Engineer: The target is a DUF503 domain-containing protein from Eubacteriales: MVVGILTLELLLAGAESLKDKRKVLKSLLERLKHRFNISVAEVGRQDNWKYSTVGISAVSGDMSYMQNILDSVVRFVENHNGVEVISVEKELL

The starting nanobody, numbered sequentially, is: QVQLVESGGGLVQAEGSLRLSCLVSGDISSKSNMGWYRQAPGKQREFVARILNLGYTKYADSVRGRFTISKDNSKKTLYLQMGSLQPEDTAVYYCRLRTFEDYWGQGTQVTVSS

The two are predicted to dock like this:
């Protein structure tokens, strides 16, 4: 069993309020859940309109599949309008 | 304090190549969104390319396939390999390090003649 964890630090470029941030972040999180078999949530900076910490987890019996899904998630987030990825932390258990 | 020093700019003919370098005064190995931006006269500064820790890259559509971003953590240096240069690529190129702080270099001029 492999458990994959991503922690993404995000900048919400162009957001000028928590409402703006939550609209962009809601769109991102819903698209992630639809596209990938993962668990995803904002896990930090919830009261900051410029930044967000997003946590992602997945489970698989296959290390290669886990690596591929995590890489695909990062690329998907990088290509989402209104979001800039500041950093990525990855952990495999 | 983080300092960024760009080099490698200059004059080149169309279809030519240049490699830009950005020397960083701090540790860049594990936690940086690093990138290149450019500003042509009379225009807004625009995104060119970025690289994340772990090696994930992104490019502006206008440079995709012609430019390559990379970094060498041991040399504390970010690179931009620019190929198939066109006059439209003429600009001051800026190195950027984005953490929760936003750091910029002073820029290096790239001029592409026809």
């Amino acid at each position: 069993m492999v458990v994959g964890i991503l922690t993404l630090e995000l900048l919400l470029a162009g957001a000028e309020s928590l409402k703006d941030k939550r609209k962009v972040l809601k769109s991102l999180l819903e698209r992630l859940k639809h596209r990938f078999n993962i668990s995803v949530a904002e896990v930090g900076r919830q009261d900051n309109w410029k930044y967000s910490t997003v946590g992602i987890s997945a489970v698989s019996g296959d290390m290669s599949y886990m690596q591929n899904i995590l890489d695909s998630v990062v690329r998907f987030v990088e290509n989402h309008n209104g979001v800039e990825v500041i950093s990525v932390e990855k952990e495999l258990l | 304090q983080v300092q960024l020093v760009e080099s490698g700019g200059g004059l080149v003919q169309a279809e030519g190549s240049l490699r830009l370098s950005c020397l960083v005064s701090g540790d860049i190995s594990s936690k940086s969104n690093m990138g290149w931006y450019r500003q042509a006269p009379g225009k807004q500064r625009e995104f060119v390319a970025r690289i994340l820790n772990l090696g994930y890259t992104k490019y502006a559509d206008s440079v995709r396939g012609r430019f390559t971003i990379s970094k060498d953590n041991s040399k504390k240096t970010l690179y931009l390999q620019m190929g198939s240069l066109q006059p439209e690529d003429t600009a001051v190129y800026y190195c950027r390090l984005r953490t929760f702080e936003d750091y910029w270099g002073q820029g290096t001029q790239v001029t592409v003649s026809s």

Analyst: All structures and binding effects here are inferred by computation, not observed.

Engineer: The first round is L52I in CDR2, where the binder's Leu52 rests against target Glu78 and Val85. What happens?

Analyst: The modelled interface improves, and this becomes the working design. Ile52 keeps those contacts and reaches target Ser87, perhaps because branching nearer the backbone suits this strand. Binder Arg50 gains packing against target Glu84, while binder Asn33 loses its packing against target Ile86.

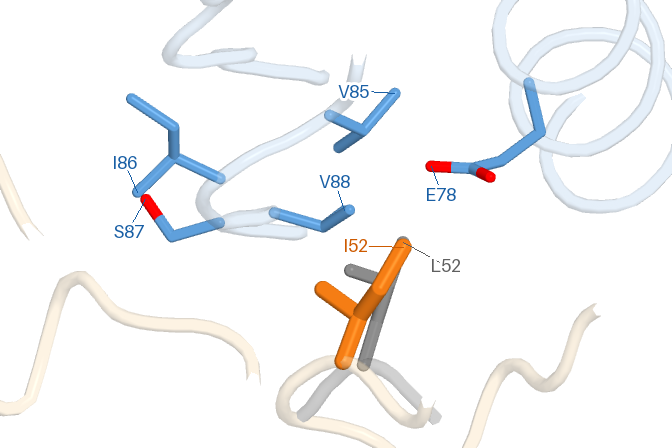
L52I near Glu78, Val85 and Ser87, with the old side chain gray, the new one orange and target residues blue. The close-ups each come from a single predicted structure, whose polar contacts are dashed; the text follows the consensus of the predictions, so the two can differ.

Engineer: Next is S32P/Y56F. In CDR1, Ser32 grazes target Ile86 and Ser87. In CDR2, Tyr56 hydrogen-bonds to target Asp71 and packs against it, Val74 and Val88.

Analyst: A large predicted loss, with no reliable binding pose, so both are dropped. Phenylalanine lacks the hydroxyl for that hydrogen bond, and proline restricts the backbone. Either could be responsible.

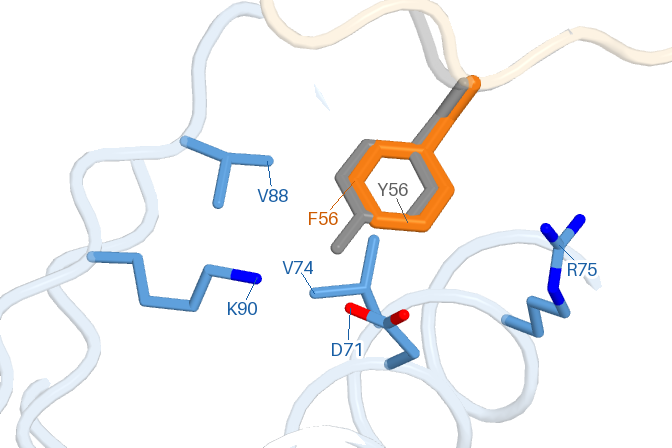
Y56F beside target Asp71, Val74 and Val88.

Engineer: What about S32I/Y56W/K58R? The additional site, Lys58 in CDR2, hydrogen-bonds to the backbone of target Glu78.

Analyst: It comes out far behind in the prediction and is discarded. No convincing complex forms. Tryptophan may fit the target helix poorly, but all three side chains grow, so the cause is unclear.

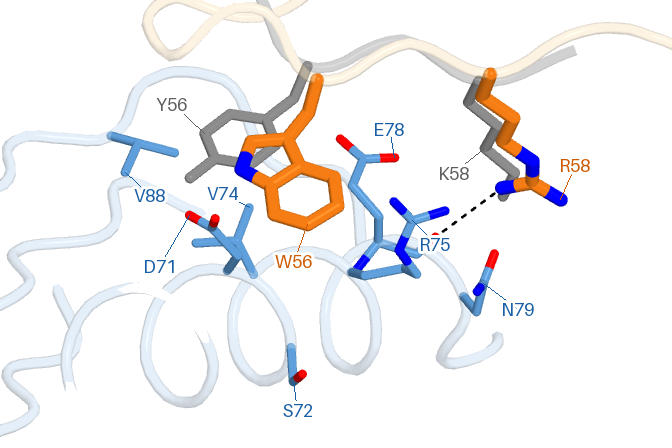
Y56W and K58R near target Asp71, Val74 and Glu78.

Engineer: Then M34L/R98Q/T99S. Met34 in CDR1 has no persistent target contact. In CDR3, Arg98 lies against target Leu11 and hydrogen-bonds to target Tyr51, while Thr99 brushes target Ile86.

Analyst: A predicted gain, and all three join the working design. Gln98 keeps the Leu11 contact without the hydrogen bond, Ser99 lightly touches target Tyr51 and Ile86, and Leu34 still makes no lasting contact. These contacts don't explain the gain, and no single mutation can take credit.

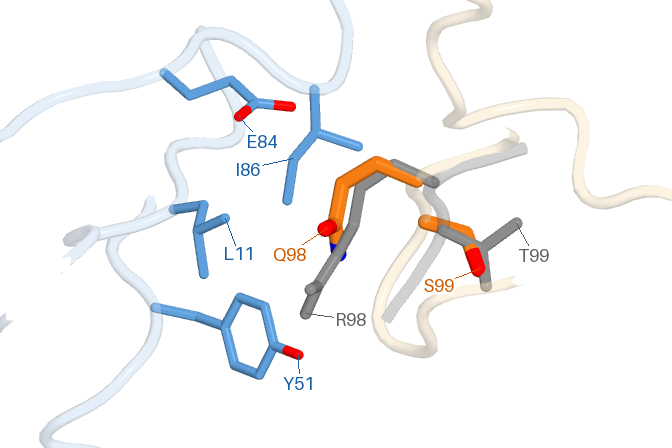
R98Q and T99S near target Leu11, Tyr51 and Ile86.

Engineer: How does K31R/S32P/L54Y fare? Lys31 in CDR1 packs against target Glu9 and Ser87, forming a salt bridge with Glu9. Ser32 is peripheral, and Leu54 in CDR2 sits against target Val88 and Lys90.

Analyst: The modelled interface deteriorates sharply, so the working design stands. The placement becomes uncertain. Arginine preserves the charge, making proline's rigidity or tyrosine's bulk plausible suspects, though neither is isolated.

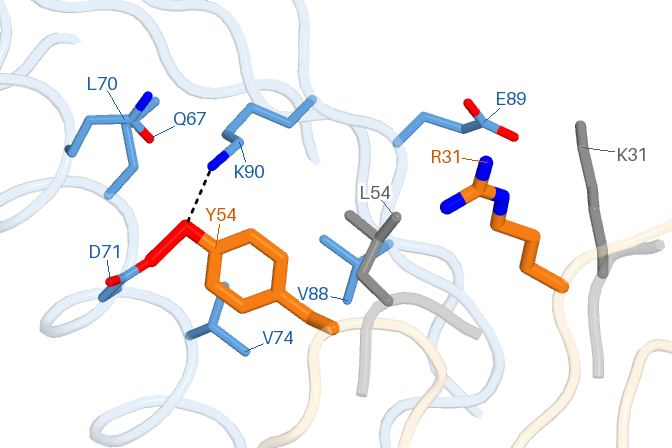
L54Y and K31R, with target Val88, Glu89 and Lys90.

Engineer: And Q98Y alone, replacing the glutamine that meets target Leu11?

Analyst: That is predicted to be very harmful and is not kept. No dependable pose emerges. Flexible arginine and glutamine both fit here, so a rigid ring may be hard to accommodate.

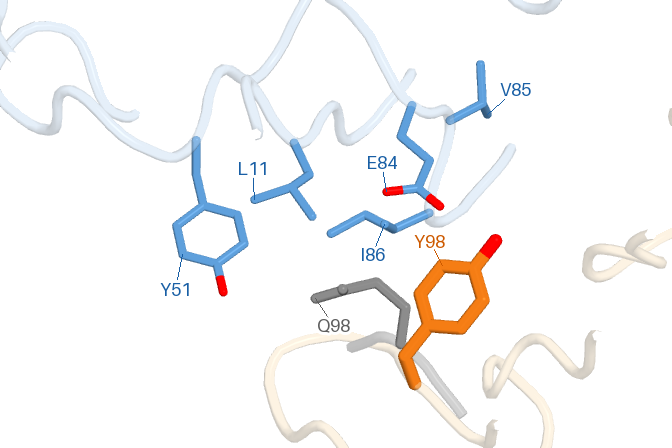
Q98Y near target Leu11, Tyr51 and Glu84.

Engineer: Now I52Y/Y56F. Ile52 contacts target Val85 and Ser87, and Tyr56 still bonds to target Asp71.

Analyst: The pair falls far behind in the prediction and is set aside, with no clear docking arrangement. A ring at 52 could crowd the target strand, and Phe56 again removes the hydroxyl.

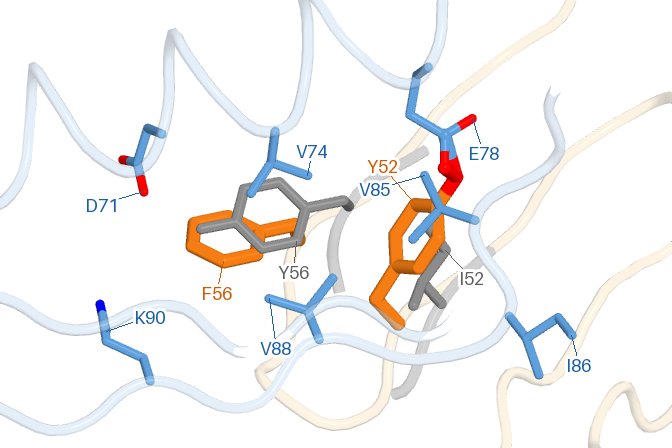
I52Y and Y56F near target Asp71, Val74 and Val85.

Engineer: What of S32R/I52A/E101D? Ser32 and Ile52 sit along the same target strand, and Glu101 in CDR3 just skims target Tyr51.

Analyst: Another large predicted loss, so none stays. The model cannot settle on a pose. Alanine would give up much of isoleucine's hydrophobic packing, although the other mutations may contribute.

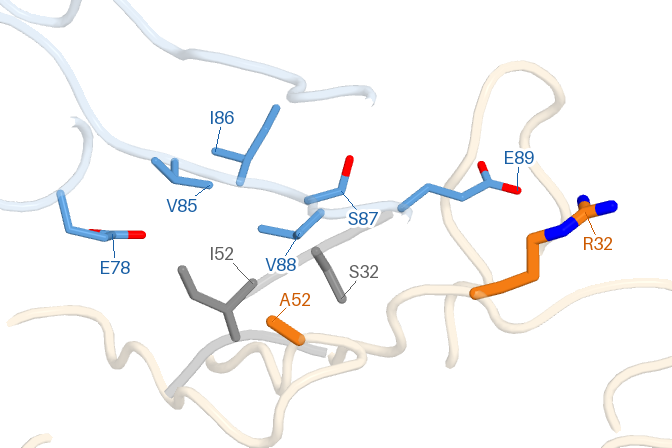
I52A and S32R beside target Val85, Ile86 and Ser87.

Engineer: Next comes N53F/S99K. Asn53 in CDR2 lies against target Ser87 and hydrogen-bonds to the backbone of target Val88. Ser99 makes only glancing contact with target Tyr51 and Ile86.

Analyst: The modelled interface deteriorates badly, and both are rejected. There is no trustworthy pose to inspect. A phenylalanine side chain cannot make that hydrogen bond, and lysine may be too long for position 99.

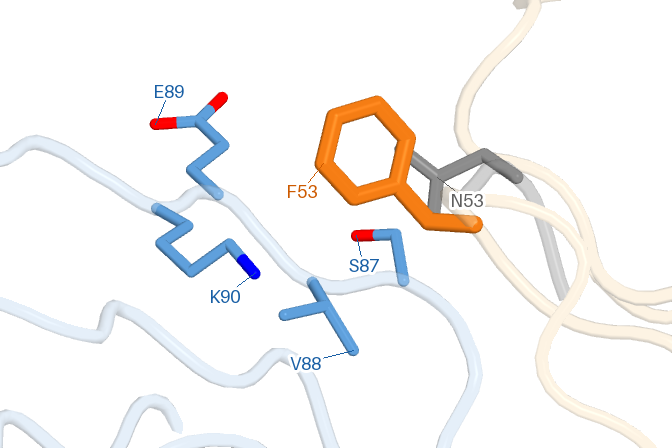
N53F, overlaid on the earlier design's pose, near target Ser87 and Val88.

Engineer: And L54F/R96Q? Leu54 meets target Val88 and Lys90, while Arg96 in CDR3 forms a salt bridge with target Glu84.

Analyst: Together they are predicted to be strongly harmful, leaving the working design unchanged. The complex is poorly defined. Neutral glutamine cannot replace the charge pairing, and the ring at 54 may also fit poorly.

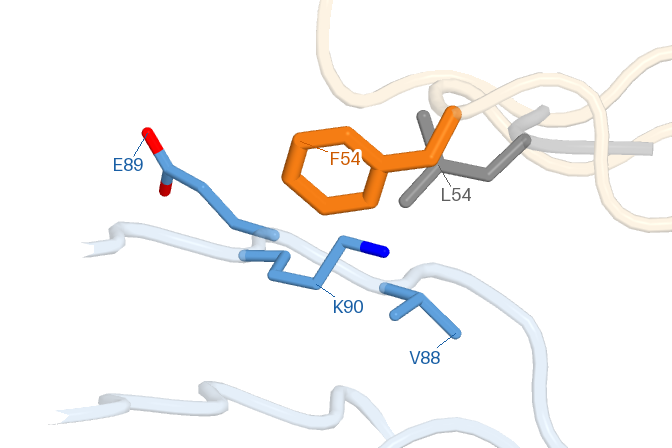
L54F beside target Val88, Glu89 and Lys90.

Engineer: Y56R/R96N changes the residues that bond to target Asp71 and Glu84, respectively. What follows?

Analyst: It lands far behind in the prediction and is abandoned. No credible pose results. Arginine could in principle pair with Asp71, but the aromatic packing at 56 and the charge at 96 both disappear.

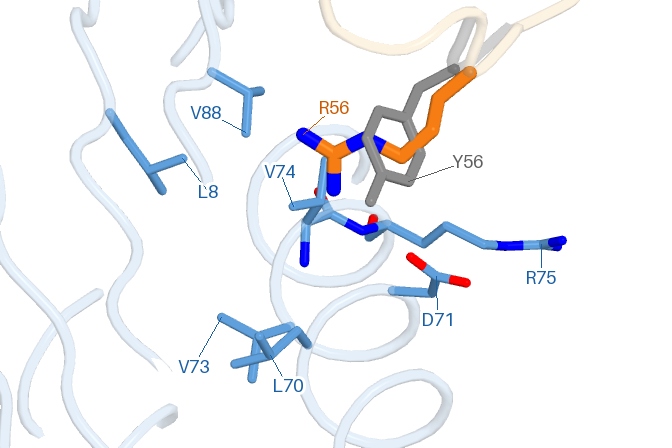
Y56R, overlaid on the earlier design's pose, near target Asp71, Val74 and Arg75.

Engineer: Then S29P/S32Y, both in CDR1. Ser29 has no regular target contact, and Ser32 still grazes target Ile86 and Ser87.

Analyst: The modelled interface improves, and both enter the working design. Pro29 makes no stable contact and Tyr32 remains peripheral, but binder Lys31 gains a salt bridge with target Glu89. The pair may shape the loop to present that lysine better. Evidently bulk alone is no obstacle at 32.

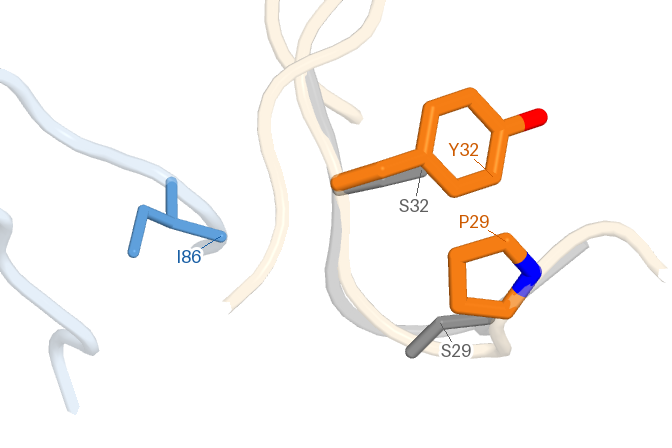
S32Y and S29P, with target Ile86.

Engineer: What does the reversion I52L do? Ile52 now touches target Glu78, Val85 and Ser87.

Analyst: It brings a predicted loss, so isoleucine stays. Leu52 misses Ser87. Binder Lys31 loses its bridge to target Glu89, and at target Glu84, binder Asn33's hydrogen bond and Arg50's packing vanish, although binder Gln98 gains a hydrogen bond there. Side-chain shape at 52 seems to influence how neighboring loops sit.

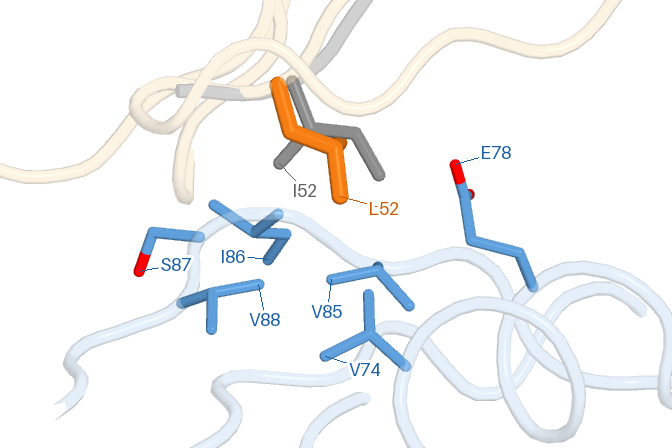
I52L near target Glu78, Val85 and Ser87.

Engineer: Now R50V/R96S/F100W. Arg50 in CDR2 forms salt bridges with target Glu78 and Glu84, and Arg96 also pairs with Glu84. Phe100 in CDR3 nestles against target Glu9, Arg45, Tyr51 and Ile86, its backbone hydrogen-bonding to Tyr51.

Analyst: The predicted loss is severe, and nothing carries forward. The binder finds no well-supported position. Removing both arginines probably leaves the acidic patch without partners, which obscures whether tryptophan could fit.

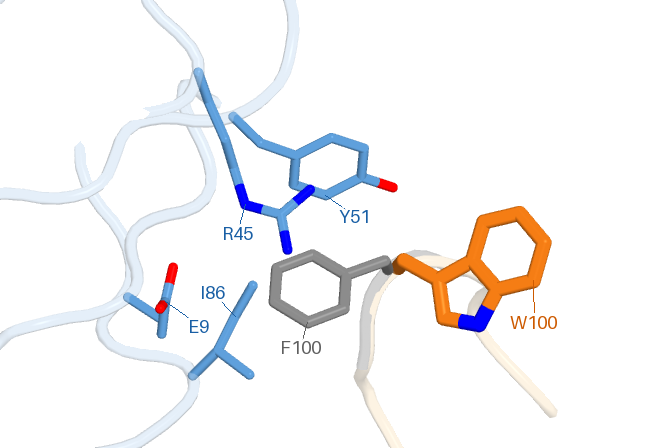
F100W, overlaid on the earlier design's pose, among target Glu9, Arg45, Tyr51 and Ile86.

Engineer: How about I28V/I52L? Ile28 in CDR1 makes no sustained target contact, and Ile52 lies against target Glu78, Val85 and Ser87.

Analyst: This comes out behind in the prediction and is dropped. Val28 makes no sustained contact either, and Leu52 again misses Ser87. The Lys31 bridge to target Glu89 goes, as do binder Asn33's bond to target Glu84 and packing against Ile86, while Gln98 again bonds to Glu84. The resemblance to I52L alone points to leucine.

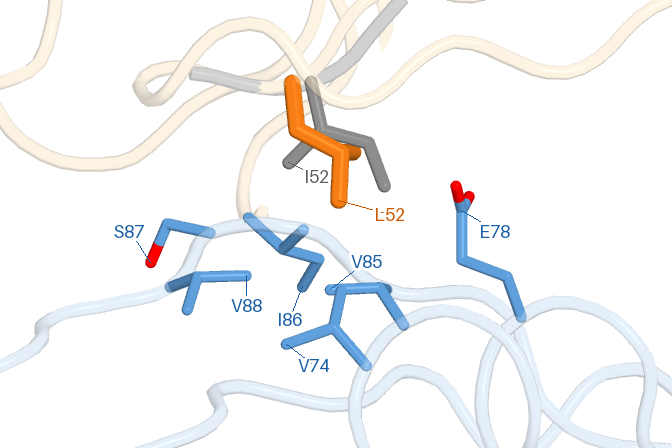
I52L beside target Glu78, Val85 and Ser87.

Engineer: Next is K31L/N53S/Q98R. Lys31 bridges target Glu9 and Glu89. Asn53 packs against target Ser87 and Val88 and bonds to Val88's backbone, and Gln98 touches target Leu11.

Analyst: The set is predicted to be harmful and is not adopted. Leu31 packs against target Glu9 and Ser87 but forms no salt bridges. Ser53 keeps the hydrogen bond without the packing, and binder Phe100 loses contact with Glu9. Arg98 regains its bond to target Tyr51, apparently too little to compensate.

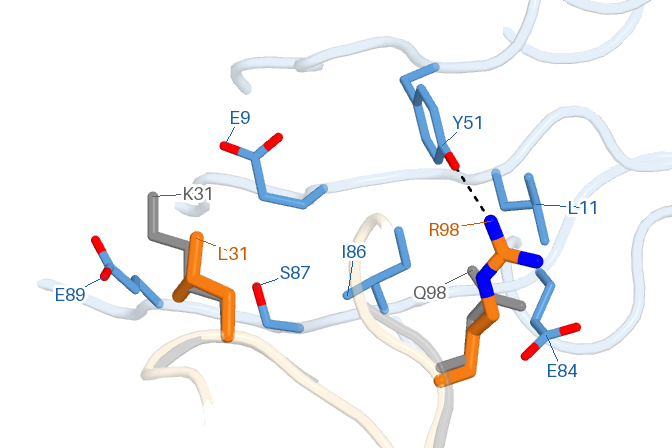
K31L and Q98R near target Glu9, Leu11, Tyr51 and Glu89.

Engineer: And I28V by itself, at that position without steady target contact?

Analyst: It is predicted to be harmless but no help, so Ile28 remains. Val28 stays off the target. Binder Ile52 loses its packing against target Glu78 and Ser87, suggesting those contacts alone don't explain isoleucine's advantage.

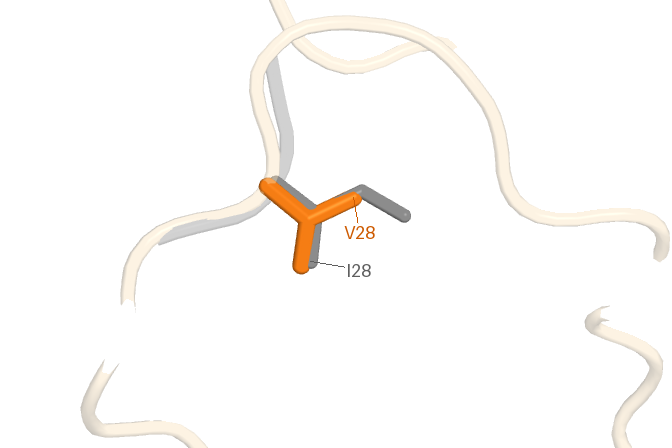
I28V, with no target residue close enough to draw.

Engineer: What about Y56E? Tyr56 hydrogen-bonds to target Asp71 and packs against it and Val74.

Analyst: The modelled interface deteriorates, and tyrosine is retained. Glu56 packs against target Val74 and Arg75 and forms a salt bridge with Arg75, but leaves Asp71. Binder Ile52 also slips from target Glu78 and Ser87. The new charge pair probably cannot replace the ring and hydroxyl, especially with acidic Asp71 nearby.

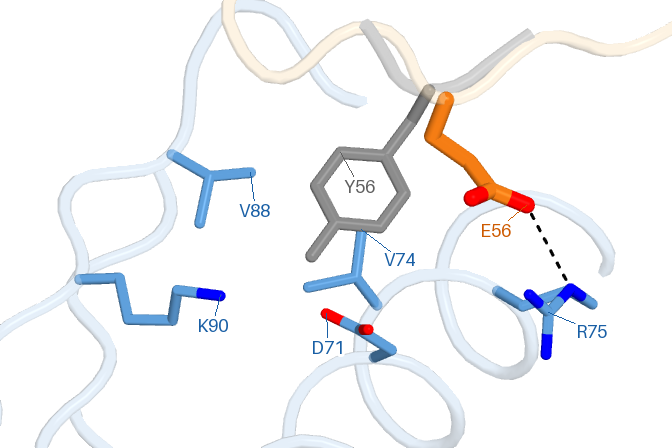
Y56E near target Asp71, Val74 and Arg75.

Engineer: Which design comes out best overall?

Analyst: The working design carrying S29P/S32Y/M34L/L52I/R98Q/T99S, far ahead of the start in the prediction and with a confidently modelled interface: QVQLVESGGGLVQAEGSLRLSCLVSGDIPSKYNLGWYRQAPGKQREFVARIINLGYTKYADSVRGRFTISKDNSKKTLYLQMGSLQPEDTAVYYCRLQSFEDYWGQGTQVTVSS

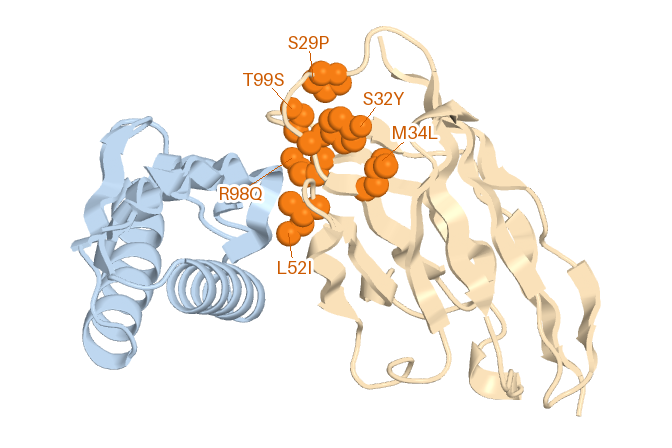
The final complex, with the target pale blue, the binder pale orange and side chains differing from the start as orange spheres.

Engineer: So what does this target want from a binder?

Analyst: The predictions favor positive side chains facing its glutamates: Lys31 for target Glu9 and Glu89, Arg50 for Glu78 and Glu84, and Arg96 for Glu84. Along the target strand from Glu84 to Lys90, they favor polar Asn33 and Asn53 bonding to the backbone, with aliphatic Ile52 and Leu54 supplying packing. At the target helix, Tyr56 offers a ring and hydroxyl to Asp71 and Val74, and Lys58 bonds to Glu78's backbone. Aromatic Phe100 covers target Glu9, Arg45, Tyr51 and Ile86, while flexible Gln98 meets Leu11.

The clearest things to avoid are tyrosine at 98, leucine at 52 and glutamate at 56, each predicted to be harmful alone. Removing the positive charges or adding rings at 52 to 54 also looks unfavorable, though that evidence comes only from combined mutations.